# Mutating an antibody Fv against the toxin RelE

The target was the addiction module toxin RelE from Candidatus Kaiserbacteria.

Target sequence: MYSIVSSHRFSRSLKKIQTSGTFSTSAASNFELIVICLKRGQAVLTTRRDHALASDMSAYRECHIKGDLLLVYRRFDSELIIELVDIGTHAQIFG

Starting Fv, numbered sequentially along each chain: VH: EVQLVQSGAEVKKPGESLKISCQAFGYNFNILRFEWIRQMPGQGLEWIGLIRLLISNANYNENFKGQATLSADKSSSTAYLQWSSLKASDTAMYFCARLPIPGLDEPEPDYWGQGTMVTVSS VL: DVVMTQTPLSLPVTPGEPASISCTSGQSLLSSNGYTQLHWYLQKPGQSPKLLIYKASNRASGVPDRFSGSGSGTDFTLKISRVEAEDVGVYFCSQNLDDRVTFGQGTKLEIK

Predicted starting complex, target first:
């Protein structure tokens, strides 16, 4: 079972989407299920379209929470740590 | 060996507000949500709502919107239930719990606090 | 919200005899993930409720095998093959589809 840690970037981004009112109840439920799967070392559901990021970000993974809302994370298998790196739309994370 | 410990019993007058707490002990960063349920004397169970610790997001029973407010402090693994303008009919045992999460293949064990008795009388 | 209806509401049982409790929901409890979101709890006298059966038919940890759950869609049953004195309490069915919980009215099981 993995430990979950949040980056400073994740915390800032989460606060932004919460204060803007764009973080729906169903998005919150989906996020929770994703985090539980990550803690258990289980595969993220295929509907979340989990995949490694391209090129220079290949150490990071993204999965879809709801619509265009994404979670970016990475896994440290030796330490059993999941780092929550960023959350937001593609434009908010990569733009 | 997770334990949910609730704040002590309260005696209130109609119109007063309530704030009760529920703290998780043990391996507590696996507690991602708290649920609140009340039970009036001799009656069944009423779900009040849930709060998700990581994001402080709440779902409410529609019957209690405007009365109940759920909050959490993730650093201390503590959830709070606030209730505004109490009525005598709000006399009940108030439980916090960690119930099965929908969408999981296999649920984690359930955990329940010991209950907080709240008596509202004139 | 999904209405949950239990029958009977009062269930006197002779020790050693079977017992059966029915629960019906106002809509299907099958989630998009293929799991039935129907759970049973037991509240023994003076105690907090405790999970007994989850997802219609799975016994929670430590629950004796004399307890079984069955059903699908909207109709569910909890059975106790041989009632013991320790089984006294109030049994609740519950649904949590869409992360919103409702409970049945409860069935008070008593030894007669």
């Amino acid at each position: 079972m993995y430990s979950i840690v949040s980056s400073h970037r994740f915390s800032r981004s989460l606060k932004k989407i919460q204060t803007s009112g764009t973080f729906s109840t169903s998005a919150a439920s989906n996020f929770e299920l994703i985090v539980i799967c990550l803690k258990r070392g289980q595969a993220v559901l295929t509907t979340r379209r989990d995949h490694a990021l391209a090129s220079d970000m290949s150490a990071y993974r993204e999965c879809h929470i709801k619509g265009d809302l994404l979670l970016v994370y990475r896994r440290f298998d030796s330490e059993l740590i999941i780092e929550l790196v960023d959350i937001g739309t593609h434009a908010q994370i990569f733009g | 060996e997770v334990q949910l410990v609730q704040s002590g019993a309260e005696v209130k007058k109609p119109g007063e507000s309530l704030k009760i707490s529920c703290q998780a002990f043990g391996y507590n960063f696996n507690i991602l949500r708290f649920e609140w349920i009340r039970q009036m004397p001799g009656q069944g169970l009423e779900w009040i709502g849930l709060i998700r610790l990581l994001i402080s997001n709440a779902n409410y029973n529609e019957n209690f919107k405007g009365q109940a407010t759920l909050s959490a402090d993730k650093s201390s693994s503590t959830a709070y239930l606030q209730w505004s303008s109490l009525k005598a009919s709000d006399t009940a045992m108030y439980f916090c719990a960690r119930l099965p999460i929908p969408g999981l293949d296999e649920p984690e064990p359930d955990y329940w606090g010991q209950g907080t008795m709240v008596t509202v009388s004139s | 919200d999904v209405v949950m209806t239990q029958t009977p509401l009062s269930l006197p049982v002779t020790p050693g005899e079977p017992a059966s409790i029915s629960c019906t929901s106002g809509q299907s409890l099958l989630s998009s993930n293929g799991y039935t979101q129907l759970h049973w709890y037991l509240q023994k006298p003076g105690q907090s409720p405790k999970l007994l059966i989850y997802k219609a038919s799975n016994r929670a940890s430590g629950v004796p095998d004399r307890f079984s759950g069955s059903g699908s869609g909207t109709d569910f049953t909890l059975k106790i093959s041989r009632v013991e004195a320790e089984d006294v309490g109030v049994y609740f069915c519950s649904q949590n589809l869409d992360d919103r919980v409702t409970f049945g009215q409860g069935t008070k099981l008593e030894i007669k």

All structures and binding changes described here were computed rather than measured.

## Mutant 1

Heavy-chain p.Asn30Thr + p.Asn57Asp + p.Ile101Leu weakened the predicted interaction relative to the starting Fv, the initial reference. Thr30 turned a packing contact with target Lys39 into a hydrogen bond, Asp57 bonded to target Thr25, and Leu101 settled against target Glu32 and Ile36. However, the pose shifted, and heavy-chain Leu32 and Arg52 lost packing, which probably outweighed those gains.

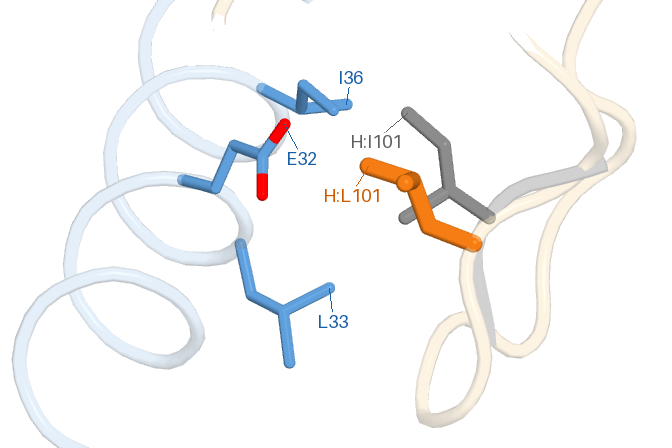
Heavy-chain p.Ile101Leu, with the old side chain gray, the new one orange, and target Glu32, Leu33 and Ile36 blue. Only one of the repeated predictions is pictured each time, with dashes for its possible hydrogen bonds; some don't hold up in repeat predictions, and the text doesn't count them.

## Mutant 2

Heavy-chain p.Arg33Met + p.Glu108Arg was expected to bind far less tightly than the reference. The original residues formed salt bridges with target Glu32 and Arg40, respectively. No reliable pose emerged, but removing both charge pairs and putting an arginine opposite another was a likely cause.

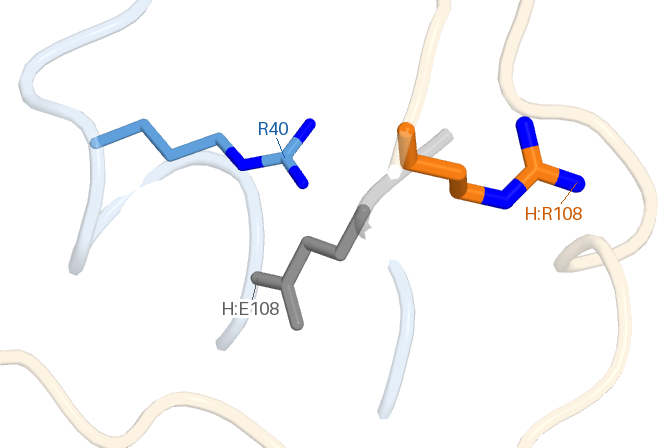
Heavy-chain p.Glu108Arg with target Arg40.

## Mutant 3

Against the reference, heavy-chain p.Leu32Phe + p.Glu108Asp lost on predicted affinity. The mutant could not be placed with confidence. Phenylalanine may have been too bulky where leucine met target Ile36, or aspartate too short to keep the bridge to target Arg40.

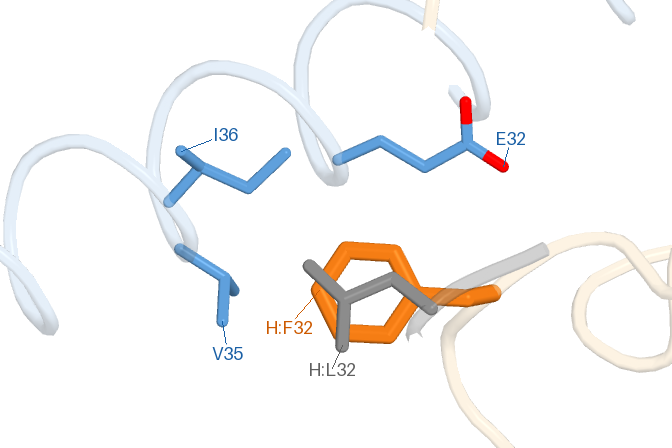
Heavy-chain p.Leu32Phe with target Glu32, Val35 and Ile36.

## Mutant 4

In the modelled complex, heavy-chain p.Leu32Val + p.Glu106Asp bound about as favorably as the reference, which was retained. Valine preserved the hydrophobic contact with target Ile36, and either acid at heavy-chain 106 only grazed target Arg40.

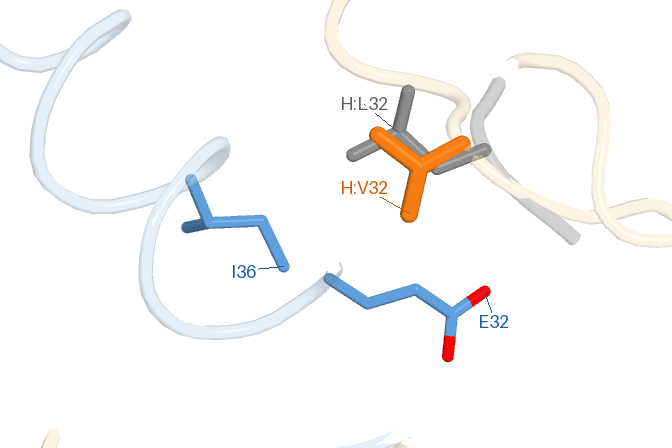
Heavy-chain p.Leu32Val with target Glu32 and Ile36.

## Mutant 5

Heavy-chain p.Phe29Tyr + p.Ile55Leu + p.Glu106Thr strengthened the predicted interaction and became the reference. The aromatic ring moved from target Ser3 to Met1, and Thr106 gained a hydrogen bond to target Arg40. In CDR-H2, Leu55 occupied the same hydrophobic patch as isoleucine, formed by target Leu14, Phe23, Ala28 and Phe31, and kept the backbone hydrogen bond to target Gln18. No single mutation could be credited.

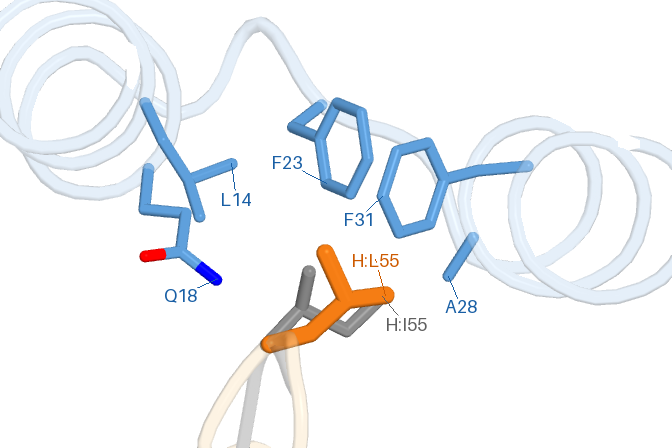
Heavy-chain p.Ile55Leu with target Leu14, Gln18, Phe23, Ala28 and Phe31.

## Mutant 6

Heavy-chain p.Leu55Arg + p.Asn57Val was predicted to bind much less tightly than the reference. There was no dependable pose to inspect. Since Asn57 had only brushed the target, the likelier culprit was the charged arginine introduced at the hydrophobic patch.

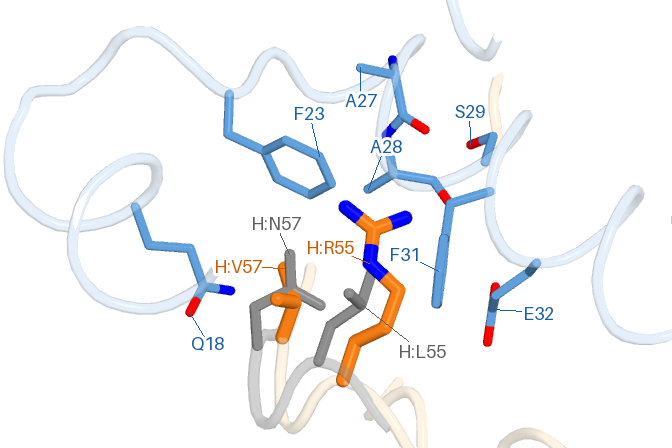
Heavy-chain p.Leu55Arg + p.Asn57Val laid onto the earlier design's pose, with target residues including Gln18, Phe23, Ala28 and Phe31.

## Mutant 7

Heavy-chain p.Leu32Val + p.Asn57Gln won on predicted affinity and replaced the reference. Val32 lay against target Glu32 and Ile36, where leucine had met Ile36 and Lys39, while heavy-chain Ile101 loosened from target Ile36. The longer Gln57 formed a hydrogen bond to target Gln18. The tie in mutant 4, which also carried valine, hinted that glutamine contributed, although the backgrounds differed.

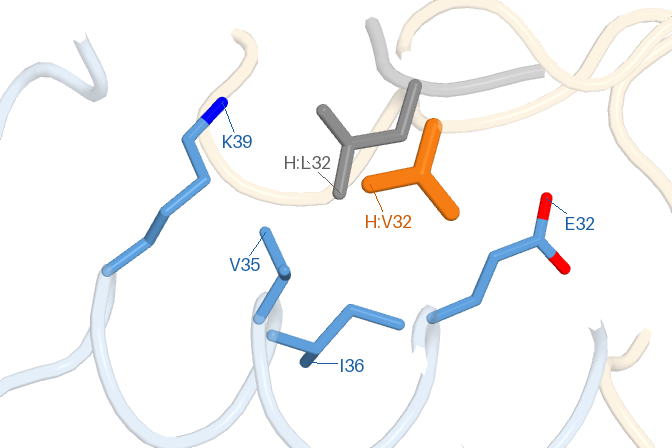
Heavy-chain p.Leu32Val with target Glu32, Val35, Ile36 and Lys39.

## Mutant 8

In the computed complex, heavy-chain p.Val32Ser + p.Leu55Ile + p.Leu104Phe bound less favorably than the reference. All three positions kept their partners, and serine added a hydrogen bond to target Glu32. Heavy-chain Arg52 and Gln57, however, lost theirs to target Ser29 and Gln18. Those losses, or a poorer hydrophobic fit, may have been responsible.

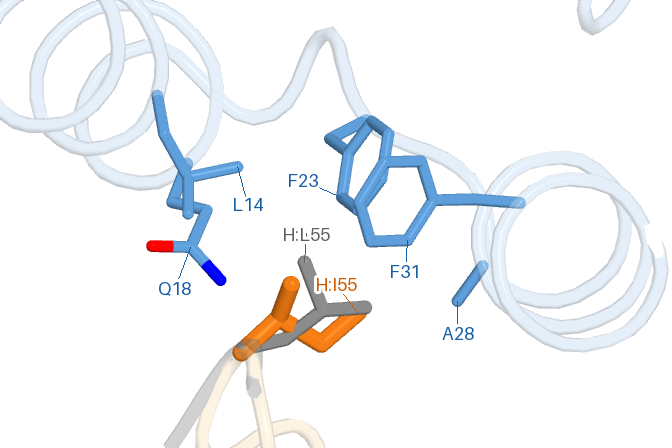
Heavy-chain p.Leu55Ile with target Leu14, Gln18, Phe23, Ala28 and Phe31.

## Mutant 9

Relative to the reference, heavy-chain p.Leu54Pro + p.Leu104Ile made the predicted interaction far weaker. Pro54 kept target Phe31 but lost Val35, and Ile104 kept target Ile36 but lost Leu33. The hydrogen bonds lost in mutant 8 disappeared here too. Thinner coverage of the target helix plausibly cost more than heavy-chain Asn30 gained by engaging target Ile4.

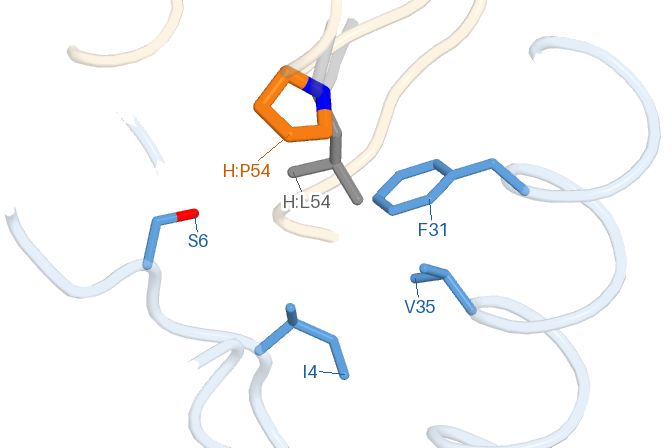
Heavy-chain p.Leu54Pro with target Ile4, Ser6, Phe31 and Val35.

## Mutant 10

Heavy-chain p.Val32Arg + p.Leu55Pro was expected to bind far less tightly than the reference. Without a trustworthy pose, the reasons remained conjecture. Arginine may have crowded valine's site beside target Ile36, while proline could have underfilled the hydrophobic patch and distorted the backbone that bonded to target Gln18.

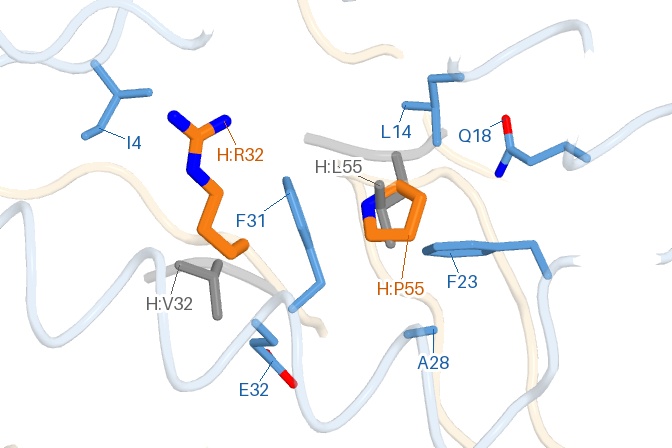
Heavy-chain p.Val32Arg + p.Leu55Pro with target residues including Leu14, Gln18, Phe23, Phe31 and Glu32.

## Mutant 11

Against the reference, heavy-chain p.Tyr29Phe + p.Val32Leu + p.Leu55Ile lost heavily on predicted affinity. Phe29 and Ile55 kept their predecessors' partners, while Leu32 traded target Glu32 for Val35. Heavy-chain Ile101 regained target Ile36, and heavy-chain Gln57 lost its hydrogen bond. These modest changes did not explain so large a drop.

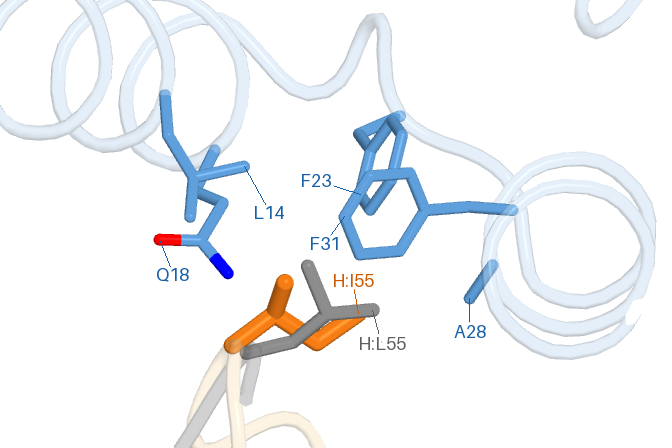
Heavy-chain p.Leu55Ile beside target Leu14, Gln18, Phe23, Ala28 and Phe31.

## Mutant 12

As modelled, heavy-chain p.Asn59Ile + p.Leu104Phe bound less favorably than the reference. Phe104 retained target Leu33 and Ile36 and also reached Arg40, but Ile59 gave up a glancing contact with target Thr25, and heavy-chain Gln57 again lost its hydrogen bond. The ring's extra reach apparently did not compensate.

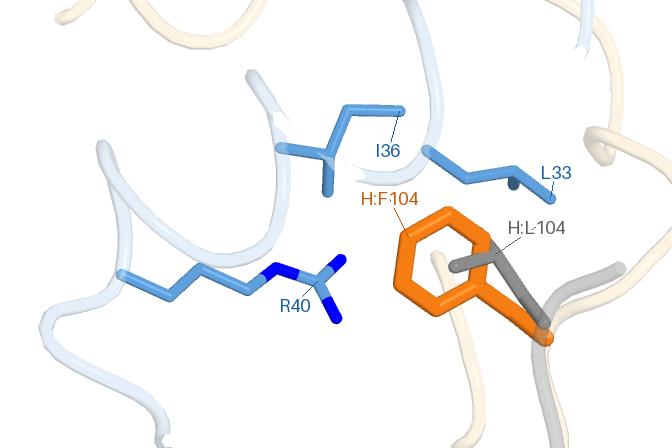
Heavy-chain p.Leu104Phe with target Leu33, Ile36 and Arg40.

## Mutant 13

Heavy-chain p.Leu53Pro + p.Thr106Glu made the predicted interaction stronger and was carried forward as the reference. Before and after, position 53 had no consistent target contact and position 106 merely skimmed target Arg40. Elsewhere, heavy-chain Leu54 reached target Ile4, and heavy-chain framework Lys74 hydrogen-bonded to target Ser6, perhaps because proline reshaped CDR-H2. Heavy-chain Gln57 exchanged its bond to target Gln18 for contact with Ala28, suggesting that bond was dispensable.

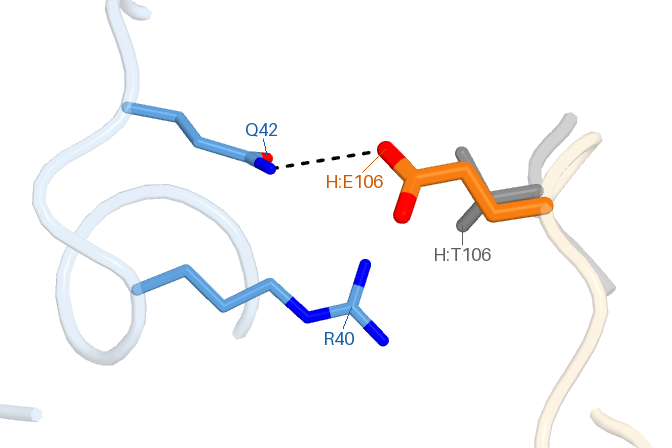
Heavy-chain p.Thr106Glu with target Arg40 and Gln42.

## Mutant 14

Heavy-chain p.Tyr27Lys + p.Pro102Gln was predicted to bind about as well as the reference and was not adopted. Lys27 lost tyrosine's packing and hydrogen bond with target Met1, while Gln102, like proline, hardly met target Leu33. That hold on the target's N terminus seemed to matter little.

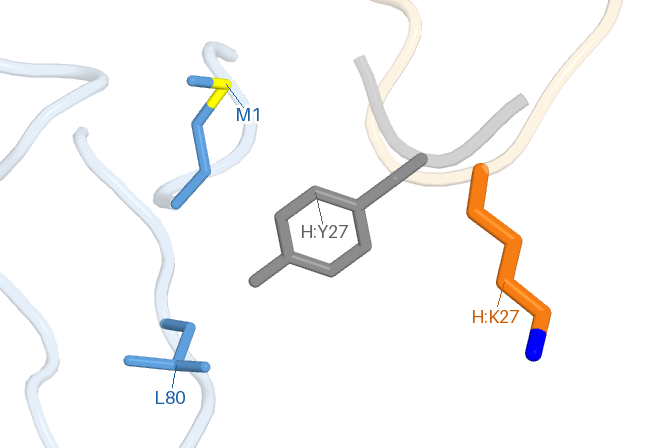
Heavy-chain p.Tyr27Lys with target Met1 and Leu80.

## Mutant 15

Heavy-chain p.Arg52Tyr + p.Glu106Gln lost to the reference by a wide margin in predicted affinity. Tyrosine still lay against target Ala28 and Glu32 but lacked arginine's salt bridge to Glu32 and hydrogen bond to Ser29. Those losses probably dominated, since Gln106 stayed peripheral. Heavy-chain Lys74 also released target Ser6, while heavy-chain Gln57 regained its bond to target Gln18.

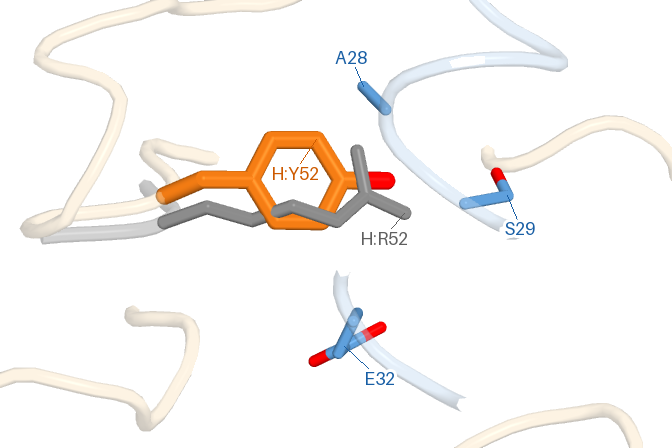
Heavy-chain p.Arg52Tyr with target Ala28, Ser29 and Glu32.

## What this target wants from a binder

The best design was mutant 13, predicted to bind far better than the start. It carried heavy-chain p.Phe29Tyr + p.Leu32Val + p.Leu53Pro + p.Ile55Leu + p.Asn57Gln.

Final sequence: VH: EVQLVQSGAEVKKPGESLKISCQAFGYNYNIVRFEWIRQMPGQGLEWIGLIRPLLSQANYNENFKGQATLSADKSSSTAYLQWSSLKASDTAMYFCARLPIPGLDEPEPDYWGQGTMVTVSS VL: DVVMTQTPLSLPVTPGEPASISCTSGQSLLSSNGYTQLHWYLQKPGQSPKLLIYKASNRASGVPDRFSGSGSGTDFTLKISRVEAEDVGVYFCSQNLDDRVTFGQGTKLEIK

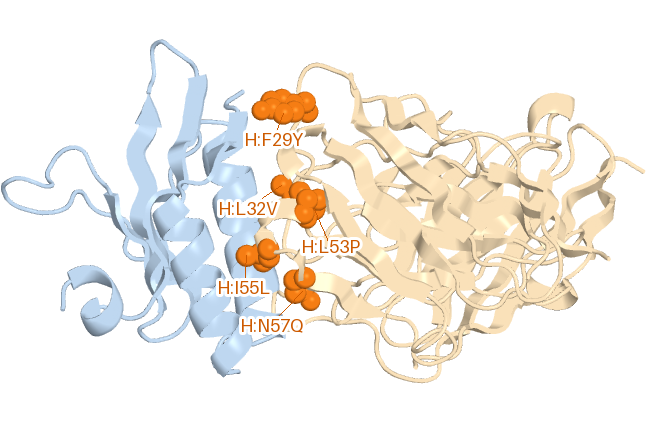
The whole final complex, with the target pale blue, the binder pale orange and side chains that differ from the start as orange spheres.

The predictions favored aliphatic packing on the target's helical surface. Heavy-chain Leu55 covered target Leu14, Phe23, Ala28 and Phe31; heavy-chain Leu54 met target Ile4, Phe31 and Val35; and heavy-chain Val32, Ile101 and Leu104 gathered around target Ile36.

They also favored complementary charges, with heavy-chain Arg33 and Arg52 on target Glu32 and heavy-chain Glu108 on target Arg40. Light-chain Asp99 added a hydrogen bond to target Ser29, despite lying near the like charge of target Glu32. Heavy-chain Tyr29, Pro53 and Gln57 accompanied gains but were never tested alone, while heavy-chain 27, 102 and 106 looked tolerant.

With the caveat that mutations always came in groups, the predictions argued against removing the salt bridges, placing phenylalanine or arginine at heavy-chain 32, or replacing the leucines at heavy-chain 54, 55 and 104. Proline appeared acceptable at heavy-chain 53, which lay off the interface, but not at 54 or 55, where leucine side chains did the packing.